# An antibody Fv against a cyanobacterial AA1-like domain

Target, an AA1-like domain-containing protein from Cyanophyceae: MLLNSQHKIGIFLSCLATTTALNMPIASANPLDFRLHNHTRYTIVRIQVSDSRNTNWGPNLIQGNPLRPGEDTNINFNGPVNWCLFDIKAVFSDGDYGEKYEVNLCQITDFYFNP

Starting Fv: VH: QVQLQESGPGLVKPSETLSLTCTVSGGSISSSNVFWGWIRQPPGKGLEWIGSIKGSRRKHYNPSLKSRVTISVDTSKNQFSLKMNSMTAADTAVYYCARILMISSEHFDFLSMHYFDYWGQGTLVTVSS VL: QSALTQPPSVSGAPGQRVAISCTGSSAGIFRNTKIHWYQQLPRTAPKLLIYGSDKRPSGVPDRFSGSQSGTSASLVITGLQPEDEADYFCQSVEASTDDQVFGTGTKVTVL

A model of the two together, with the target as the first chain:
């Protein structure tokens, strides 16, 4: 049973872990992490991801950082993983939107918005 | 061919809980790309969405009502239900169940259109002491 | 807290054209989201009339048409008939929440 972790779909777009010449530790990847690709001709202004069992869409994971056509970004998760199926919503700059349901984030590393 | 029928009491006392059930026929309540919704209409007034459910998981409630509303699914009976606590005279209305169909837009392979394509006949619920 | 405003009533004689507006708030959340329309005949449940701003389901006469520009949509009935006397509601979705929003409703009277 998921206790509080599925309610922490406050997934934030975060900086990628980097390896530096200062020998800093590389952040561990979460099994749910994926690279998001905008292959549409439209700018995406909101990305919301929610545990498929949750009653609410999560926060905008790209707040202030619109994803223009042809761009991609990393979506990073925090916390323990005990559920793999998530719903994904994109809202475009013109107000149109799209939703995909029950995406298995444990099995993918890349997700595409295609025309 | 999908048909929806509301059932439940027509009279509820103030402060009590309304329980309504919608029976779905001609289609499966577990159908993909649909939500199942409750809508109400006070006599002579407009339509108000109460809430929706997809499968047994994804639920959406009208923010103005969400503290008093629960929607649930019973797949074995092909039914979904509305429970609304703390009823008052202002809650007197015809209550409808409906199917919310989701289809992709013509330009994107994403679900983007949510509209109510089949409605039940409605059931009047009166809240009176 | 409906954000979709319609005129309370419109009227026309048989054979005439009537138009019903549906206007969202200037807030961007309803901009370009698709508007759907429902006909509610007296003492009956609403019935889907137009979806996706301009598409008619099978069985809806072509005298009903819809259009949308920005936060404003219009339902047009041409060749108005006595059976068109009904209440008409628009509806859309708040994109970030999936909240369903119905318009305030318009009574069409056939004179």
């Amino acid at each position: 049973m998921l206790l509080n972790s599925q309610h922490k779909i406050g997934i934030f777009l975060s900086c990628l872990a980097t390896t530096t010449a200062l020998n800093m530790p590389i952040a561990s990847a979460n099994p749910l992490d994926f690279r998001l690709h905008n292959h549409t001709r439209y700018t995406i202004v909101r990305i919301q991801v929610s545990d498929s069992r949750n009653t609410n869409w999560g926060p905008n994971l790209i707040q202030g950082n619109p994803l223009r056509p042809g761009e991609d970004t990393n979506i990073n998760f925090n916390g323990p993983v005990n559920w793999c199926l998530f719903d994904i919503k994109a809202v475009f700059s013109d107000g149109d939107y799209g939703e995909k349901y029950e995406v298995n984030l444990c099995q993918i590393t890349d997700f595409y918005f295609n025309p | 061919q999908v048909q929806l029928q509301e059932s439940g009491p027509g009279l509820v006392k103030p402060s009590e809980t309304l329980s309504l059930t919608c029976t779905v026929s001609g289609g499966s309540i577990s159908s993909s790309n649909v939500f199942w919704g409750w809508i109400r209409q006070p006599p002579g007034k407009g339509l108000e969405w109460i809430g929706s459910i997809k499968g047994s998981r994804r639920k959406h409630y009208n923010p103005s009502l969400k503290s008093r509303v629960t929607i649930s699914v019973d797949t074995s009976k092909n039914q979904f239900s509305l429970k609304m606590n703390s009823m008052t005279a202002a809650d007197t209305a015809v209550y409808y169940c409906a199917r919310i169909l989701m289809i992709s837009s013509e330009h994107f392979d994403f679900l983007s259109m949510h509209y109510f394509d089949y409605w039940g006949q409605g059931t009047l619920v009166t809240v009176s002491s | 807290q409906s954000a979709l405003t319609q005129p309370p009533s419109v009227s026309g004689a048989p054979g005439q054209r009537v138009a019903i507006s549906c206007t969202g708030s200037s807030a961007g959340i309803f901009r370009n989201t698709k508007i759907h329309w429902y006909q509610q005949l007296p003492r009956t449940a609403p019935k889907l009339l137009i979806y996706g701003s301009d598409k008619r389901p099978s069985g809806v006469p072509d005298r009903f048409s819809g259009s949308q520009s920005g936060t404003s949509a219009s339902l047009v009935i041409t060749g108005l008939q006595p059976e068109d006397e009904a209440d008409y509601f628009c509806q859309s979705v708040e994109a970030s929440t999936d909240d369903q929003v119905f318009g305030t409703g318009t009574k069409v009277t056939v004179l």

The site centered on a target strand running through Y97, G98, E99, K100 and Y101, with HC CDR-H3 lying along it. To one side, CDR-H2 met the S50–N54 stretch and D87. The light chain reached D94, K89 and R46.

Binder residues carry the prefix HC (heavy chain) or LC (light chain), and residues without a prefix belong to the target. Numbering is sequential along each chain and follows no antibody scheme. Nothing was measured in the lab: structures and outcomes alike came from computational prediction. Each mutant was built on and compared with the reference, the best design up to that point.

## CDR-H2 and the light-chain edge

HC R58→Y with LC N32→K left the Fv a far weaker predicted binder. HC R58 had formed a salt bridge with D87 and hydrogen-bonded to S50 and the backbone of D51 and N54, while LC N32 had hydrogen-bonded to the D94 backbone. The mutant could not be docked with confidence, so there were no new contacts to read. Tyrosine cannot supply the charge that paired with D87, a plausible cause, although the lysine may have contributed.

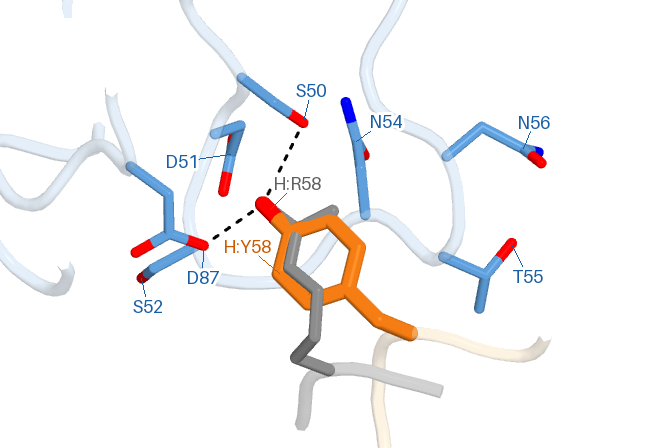
HC R58→Y near target S50, D51, N54 and D87, with the old side chain in gray, the new one in orange and target residues in blue. The close-ups each come from a single predicted structure, whose polar contacts are dashed; only those that persist from model to model count as bonds in the text.

The pair LC N32→H and LC S96→Y left predicted affinity about the same. The histidine still lay against D94 but lacked the backbone hydrogen bond. The tyrosine kept the contact with R46 and added V91, while the position's backbone bond to Q48 disappeared. Either those bonds mattered little or the new packing offset them. The reference was retained.

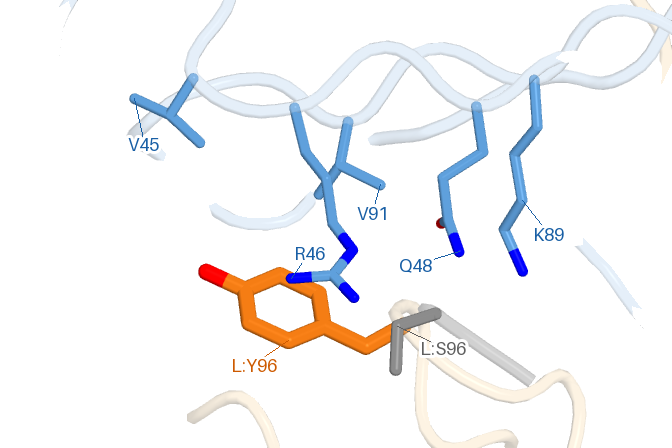
LC S96→Y with target R46, Q48, K89 and V91.

## Aromatic contacts along the central strand

With HC F110→Q and HC H114→F, modelled binding deteriorated. HC F110 had spread across G98, E99, K100 and F113, whereas glutamine reached only G98 and F113. Phenylalanine at HC 114 still lay against Y97 but could not reproduce the histidine's hydrogen bond to E99, and LC T33 also lost Y97. A nonpolar contact had become polar and a polar one nonpolar, and either could have been costly.

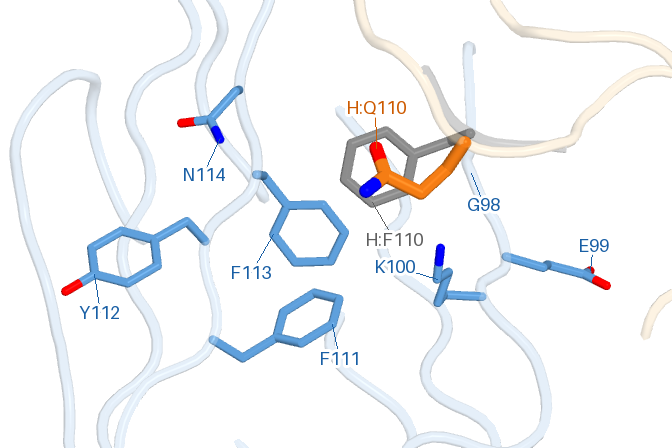
HC F110→Q with target G98, E99, K100 and F113.

The HC F35→W mutant was a worse predicted binder than the reference. Tryptophan rested on Y101 just as phenylalanine had, but elsewhere HC F108 lost T40, HC H114 lost its packing on Y97, and LC N32 no longer packed against D94. The larger ring may have shifted the Fv on the target without gaining a partner of its own.

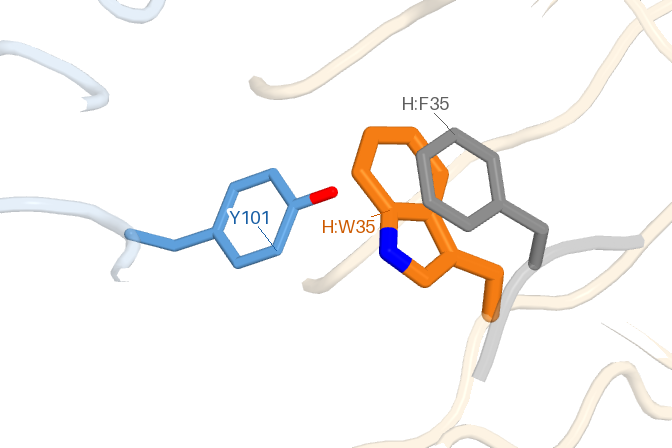
HC F35→W beside target Y101.

The mutant combining HC R57→A and HC F110→L probably bound less strongly, going by the prediction. Alanine kept a contact with R53 but gave up the arginine's interactions with S52 and its salt bridge to E102. Leucine touched the same residues as phenylalanine, though HC H114 came off Y97. New contacts from HC R58 to the S52 backbone and from HC Y61 to T55 evidently did not compensate.

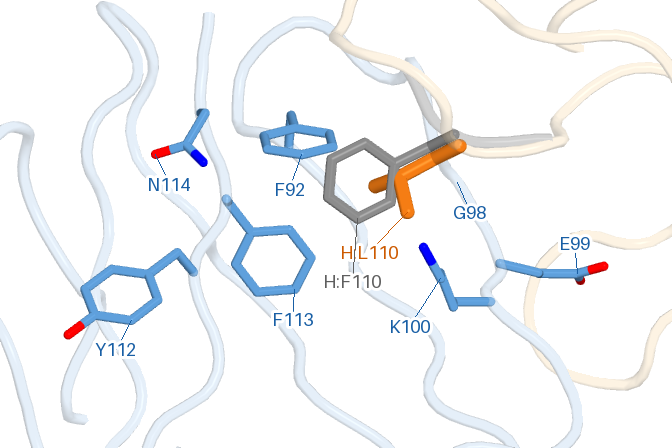
HC F110→L with target F92, G98, E99, K100 and F113.

## CDR-H2 and the tip of CDR-H3

HC R58→Q with HC F108→K made the Fv a much weaker binder in the model. No reliable complex emerged. Glutamine can hydrogen-bond but cannot form a salt bridge with D87, and lysine put a charge where HC F108 had nestled against T40, Y42 and F92. Both were plausible liabilities, and this mutant could not separate them.

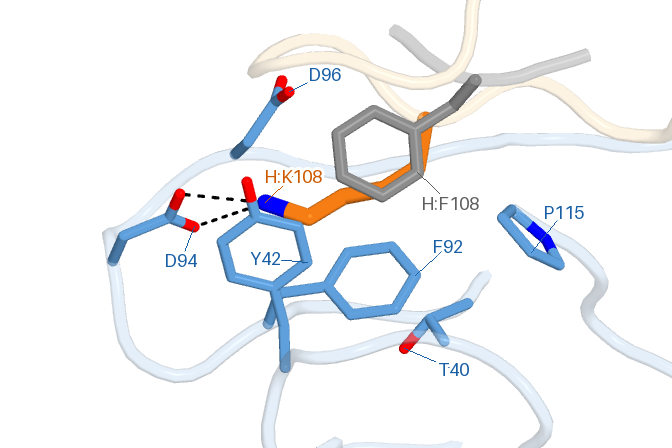
HC F108→K with target T40, Y42, F92, D94 and D96.

The combination of HC R58→A and LC S96→N sharply decreased predicted affinity. Again the placement was too uncertain to interpret. Alanine removed the whole polar side chain that had reached S50 and D87. LC 96, beside R46 and Q48, had already accepted a tyrosine in another pair, so suspicion fell on HC 58. Every neutral replacement there had accompanied a collapse, though always with a second mutation.

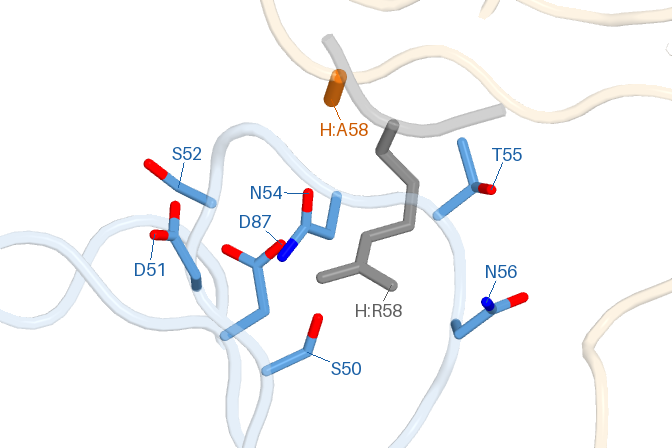
HC R58→A with target S50, D51, N54 and D87.

With HC F110→L alone, computed binding declined relative to the reference. Leucine retained G98 and F113 and picked up F92, but this time lost E99 and K100. HC H114 packing on Y97 and the LC S96 bond to Q48 also went. This isolated the phenylalanine's value and suggested that hydrophobicity was not enough. Glycine has no side chain, so G98 probably leaves a shallow surface that a flat ring covers better than a branched chain.

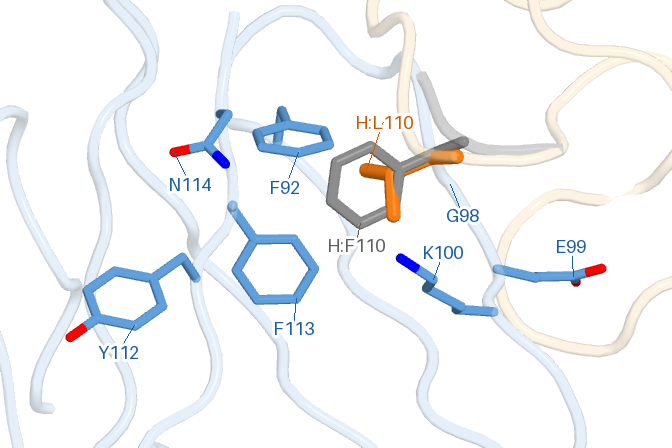
HC F110→L with target F92, G98, E99, K100 and F113.

The HC R57→F, HC D109→S mutant was modelled as a poorer binder than the reference. Like alanine before it, phenylalanine kept only R53, losing S52 and the E102 salt bridge. HC D109 had merely grazed N114 and P115, and serine grazed only N114. The arginine's lost polar contacts were the likelier explanation, and a new HC M113 backbone bond to Y97 did not rescue the pair. The starting Fv remained the reference.

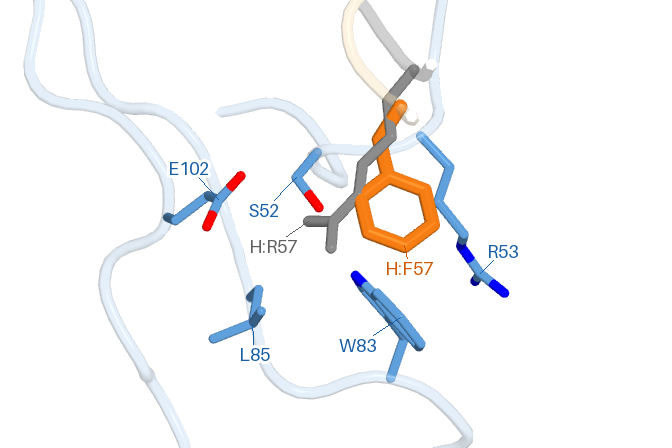
HC R57→F with target S52, R53 and E102.

## The D94–D96 turn and Y97

The mutant carrying HC H107→R and LC N32→S was predicted to bind more strongly. The histidine had only brushed P115, whereas arginine lay against Y42 and formed salt bridges with D94 and D96. Serine preserved the hydrogen bond to the D94 backbone and extended its packing to D96, and LC V93 came onto Y97. A long cation reaching an acidic patch was an attractive explanation, but the serine may have shared the credit. Both mutations entered the reference.

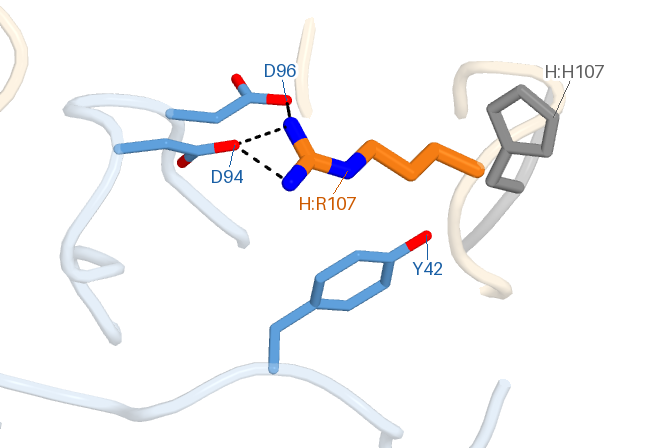
HC H107→R with target Y42, D94 and D96.

HC R57→F with HC F110→I left a weaker predicted binder. In the new reference HC R57 only packed against R53, and phenylalanine did the same. Isoleucine, however, kept just G98 and F113, dropping the ring's contacts with T40, F92 and K100. LC S32 also let go of D94, and LC D98 lost a hydrogen bond to Y101. The shrunken footprint at HC 110 fitted the earlier leucine result, though HC 57 could not be cleared.

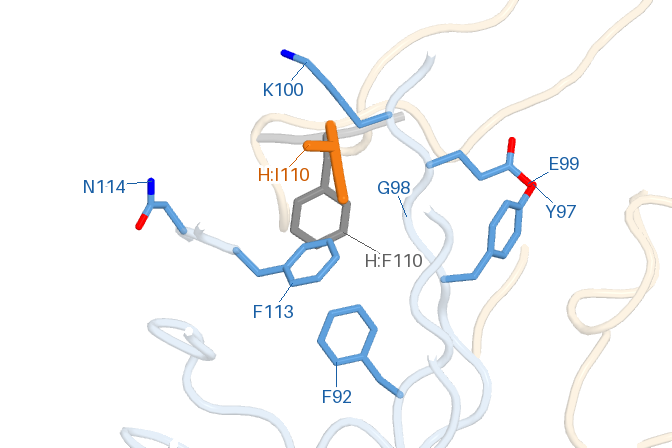
HC F110→I with target F92, G98, K100 and F113.

Together, LC F30→G and LC V93→F increased computed affinity. LC F30 had held no consistent contact, and glycine only skimmed D94 and G95. At LC 93, an aromatic ring replaced valine against Y97. HC R57 and HC K59 gained backbone hydrogen bonds to T55, and HC M113 gained one to Y97. Meanwhile HC F35 left Y101, LC T33 left Y97, and LC S32 lost its bond to the D94 backbone.

Fuller packing on Y97, a more flexible CDR-L1, or both could have reseated the Fv. The two mutations were carried forward together.

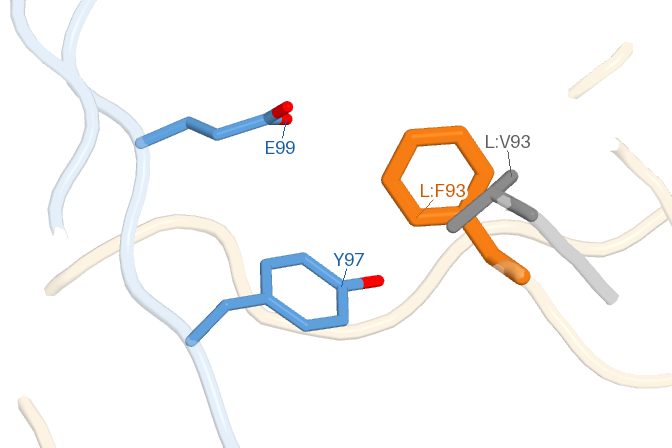
LC V93→F with target Y97 and E99.

With HC S112→P and LC S96→T, predicted binding fell steeply, and no trustworthy binding mode remained. HC S112 had hydrogen-bonded to Y97 through its backbone, whereas LC S96 was by then only in glancing contact with R46 and V91. Proline lacks an amide hydrogen and restricts backbone angles, so disruption of CDR-H3 along the strand seemed likelier than harm from the conservative threonine.

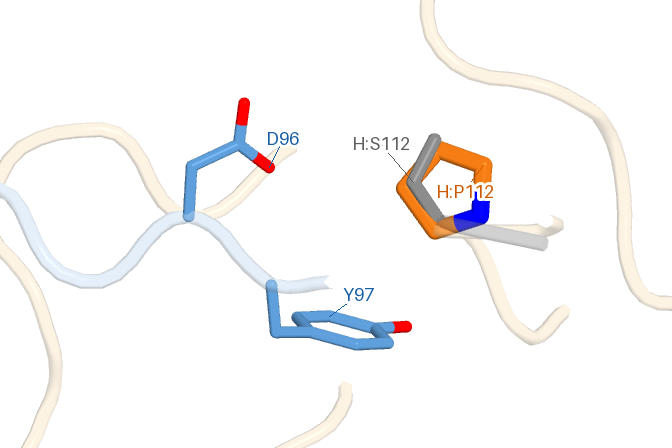
HC S112→P with target D96 and Y97.

## CDR-H2 beside D87

The HC R58→K mutant was a better predicted binder than the reference. Lysine preserved the D87 salt bridge and the hydrogen bonds to S50 and the N54 backbone. It gave up the arginine's bond to the N56 backbone but packed against T55, N56 and W57, while HC R57 lost its backbone bond to T55. Set beside tyrosine, glutamine and alanine, this suggested that the site needed a positive charge, and that the slimmer lysine fitted the loop better. It became the reference.

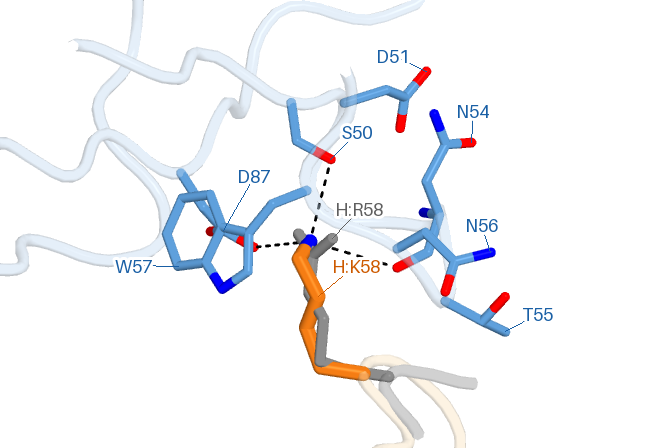
HC R58→K with target S50, N54, T55, N56, W57 and D87.

## The whole interface

The best design overall carried HC R58→K and HC H107→R, together with LC F30→G, LC N32→S and LC V93→F. It was predicted to bind far better than the starting Fv, with a confidently modelled interface.

Final Fv: VH: QVQLQESGPGLVKPSETLSLTCTVSGGSISSSNVFWGWIRQPPGKGLEWIGSIKGSRKKHYNPSLKSRVTISVDTSKNQFSLKMNSMTAADTAVYYCARILMISSERFDFLSMHYFDYWGQGTLVTVSS VL: QSALTQPPSVSGAPGQRVAISCTGSSAGIGRSTKIHWYQQLPRTAPKLLIYGSDKRPSGVPDRFSGSQSGTSASLVITGLQPEDEADYFCQSFEASTDDQVFGTGTKVTVL

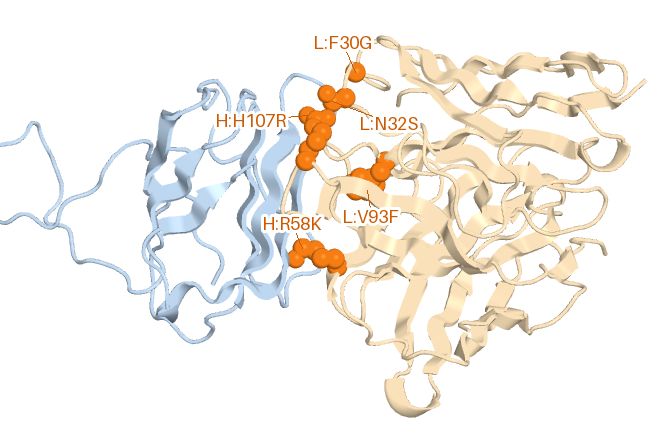
The whole final complex, with the target in pale blue, the binder in pale orange and side chains that differ from the start as orange spheres.

The predictions favored a binder that follows the central strand and places a cation on either side. Along the strand, the backbone of HC L111 through HC H114 hydrogen-bonded to E99 and Y97, and the HC H114 side chain bonded to E99. Phenylalanine was preferred at HC 110, over G98 and F113. HC 58 was best served by lysine, facing D87 and S50, the only gain traced to a single mutation.

Arginine at HC 107 facing Y42 and D96, serine at LC 32 beside D94, phenylalanine at LC 93 on Y97 and glycine at LC 30 were also favored, though only as members of pairs. LC 96 appeared more permissive.

The predictions argued directly against tryptophan at HC 35 and leucine at HC 110. With less certainty, because other mutations came along, they disfavored a neutral residue at HC 58, proline at HC 112, glutamine or isoleucine at HC 110, and replacing the arginine at HC 57.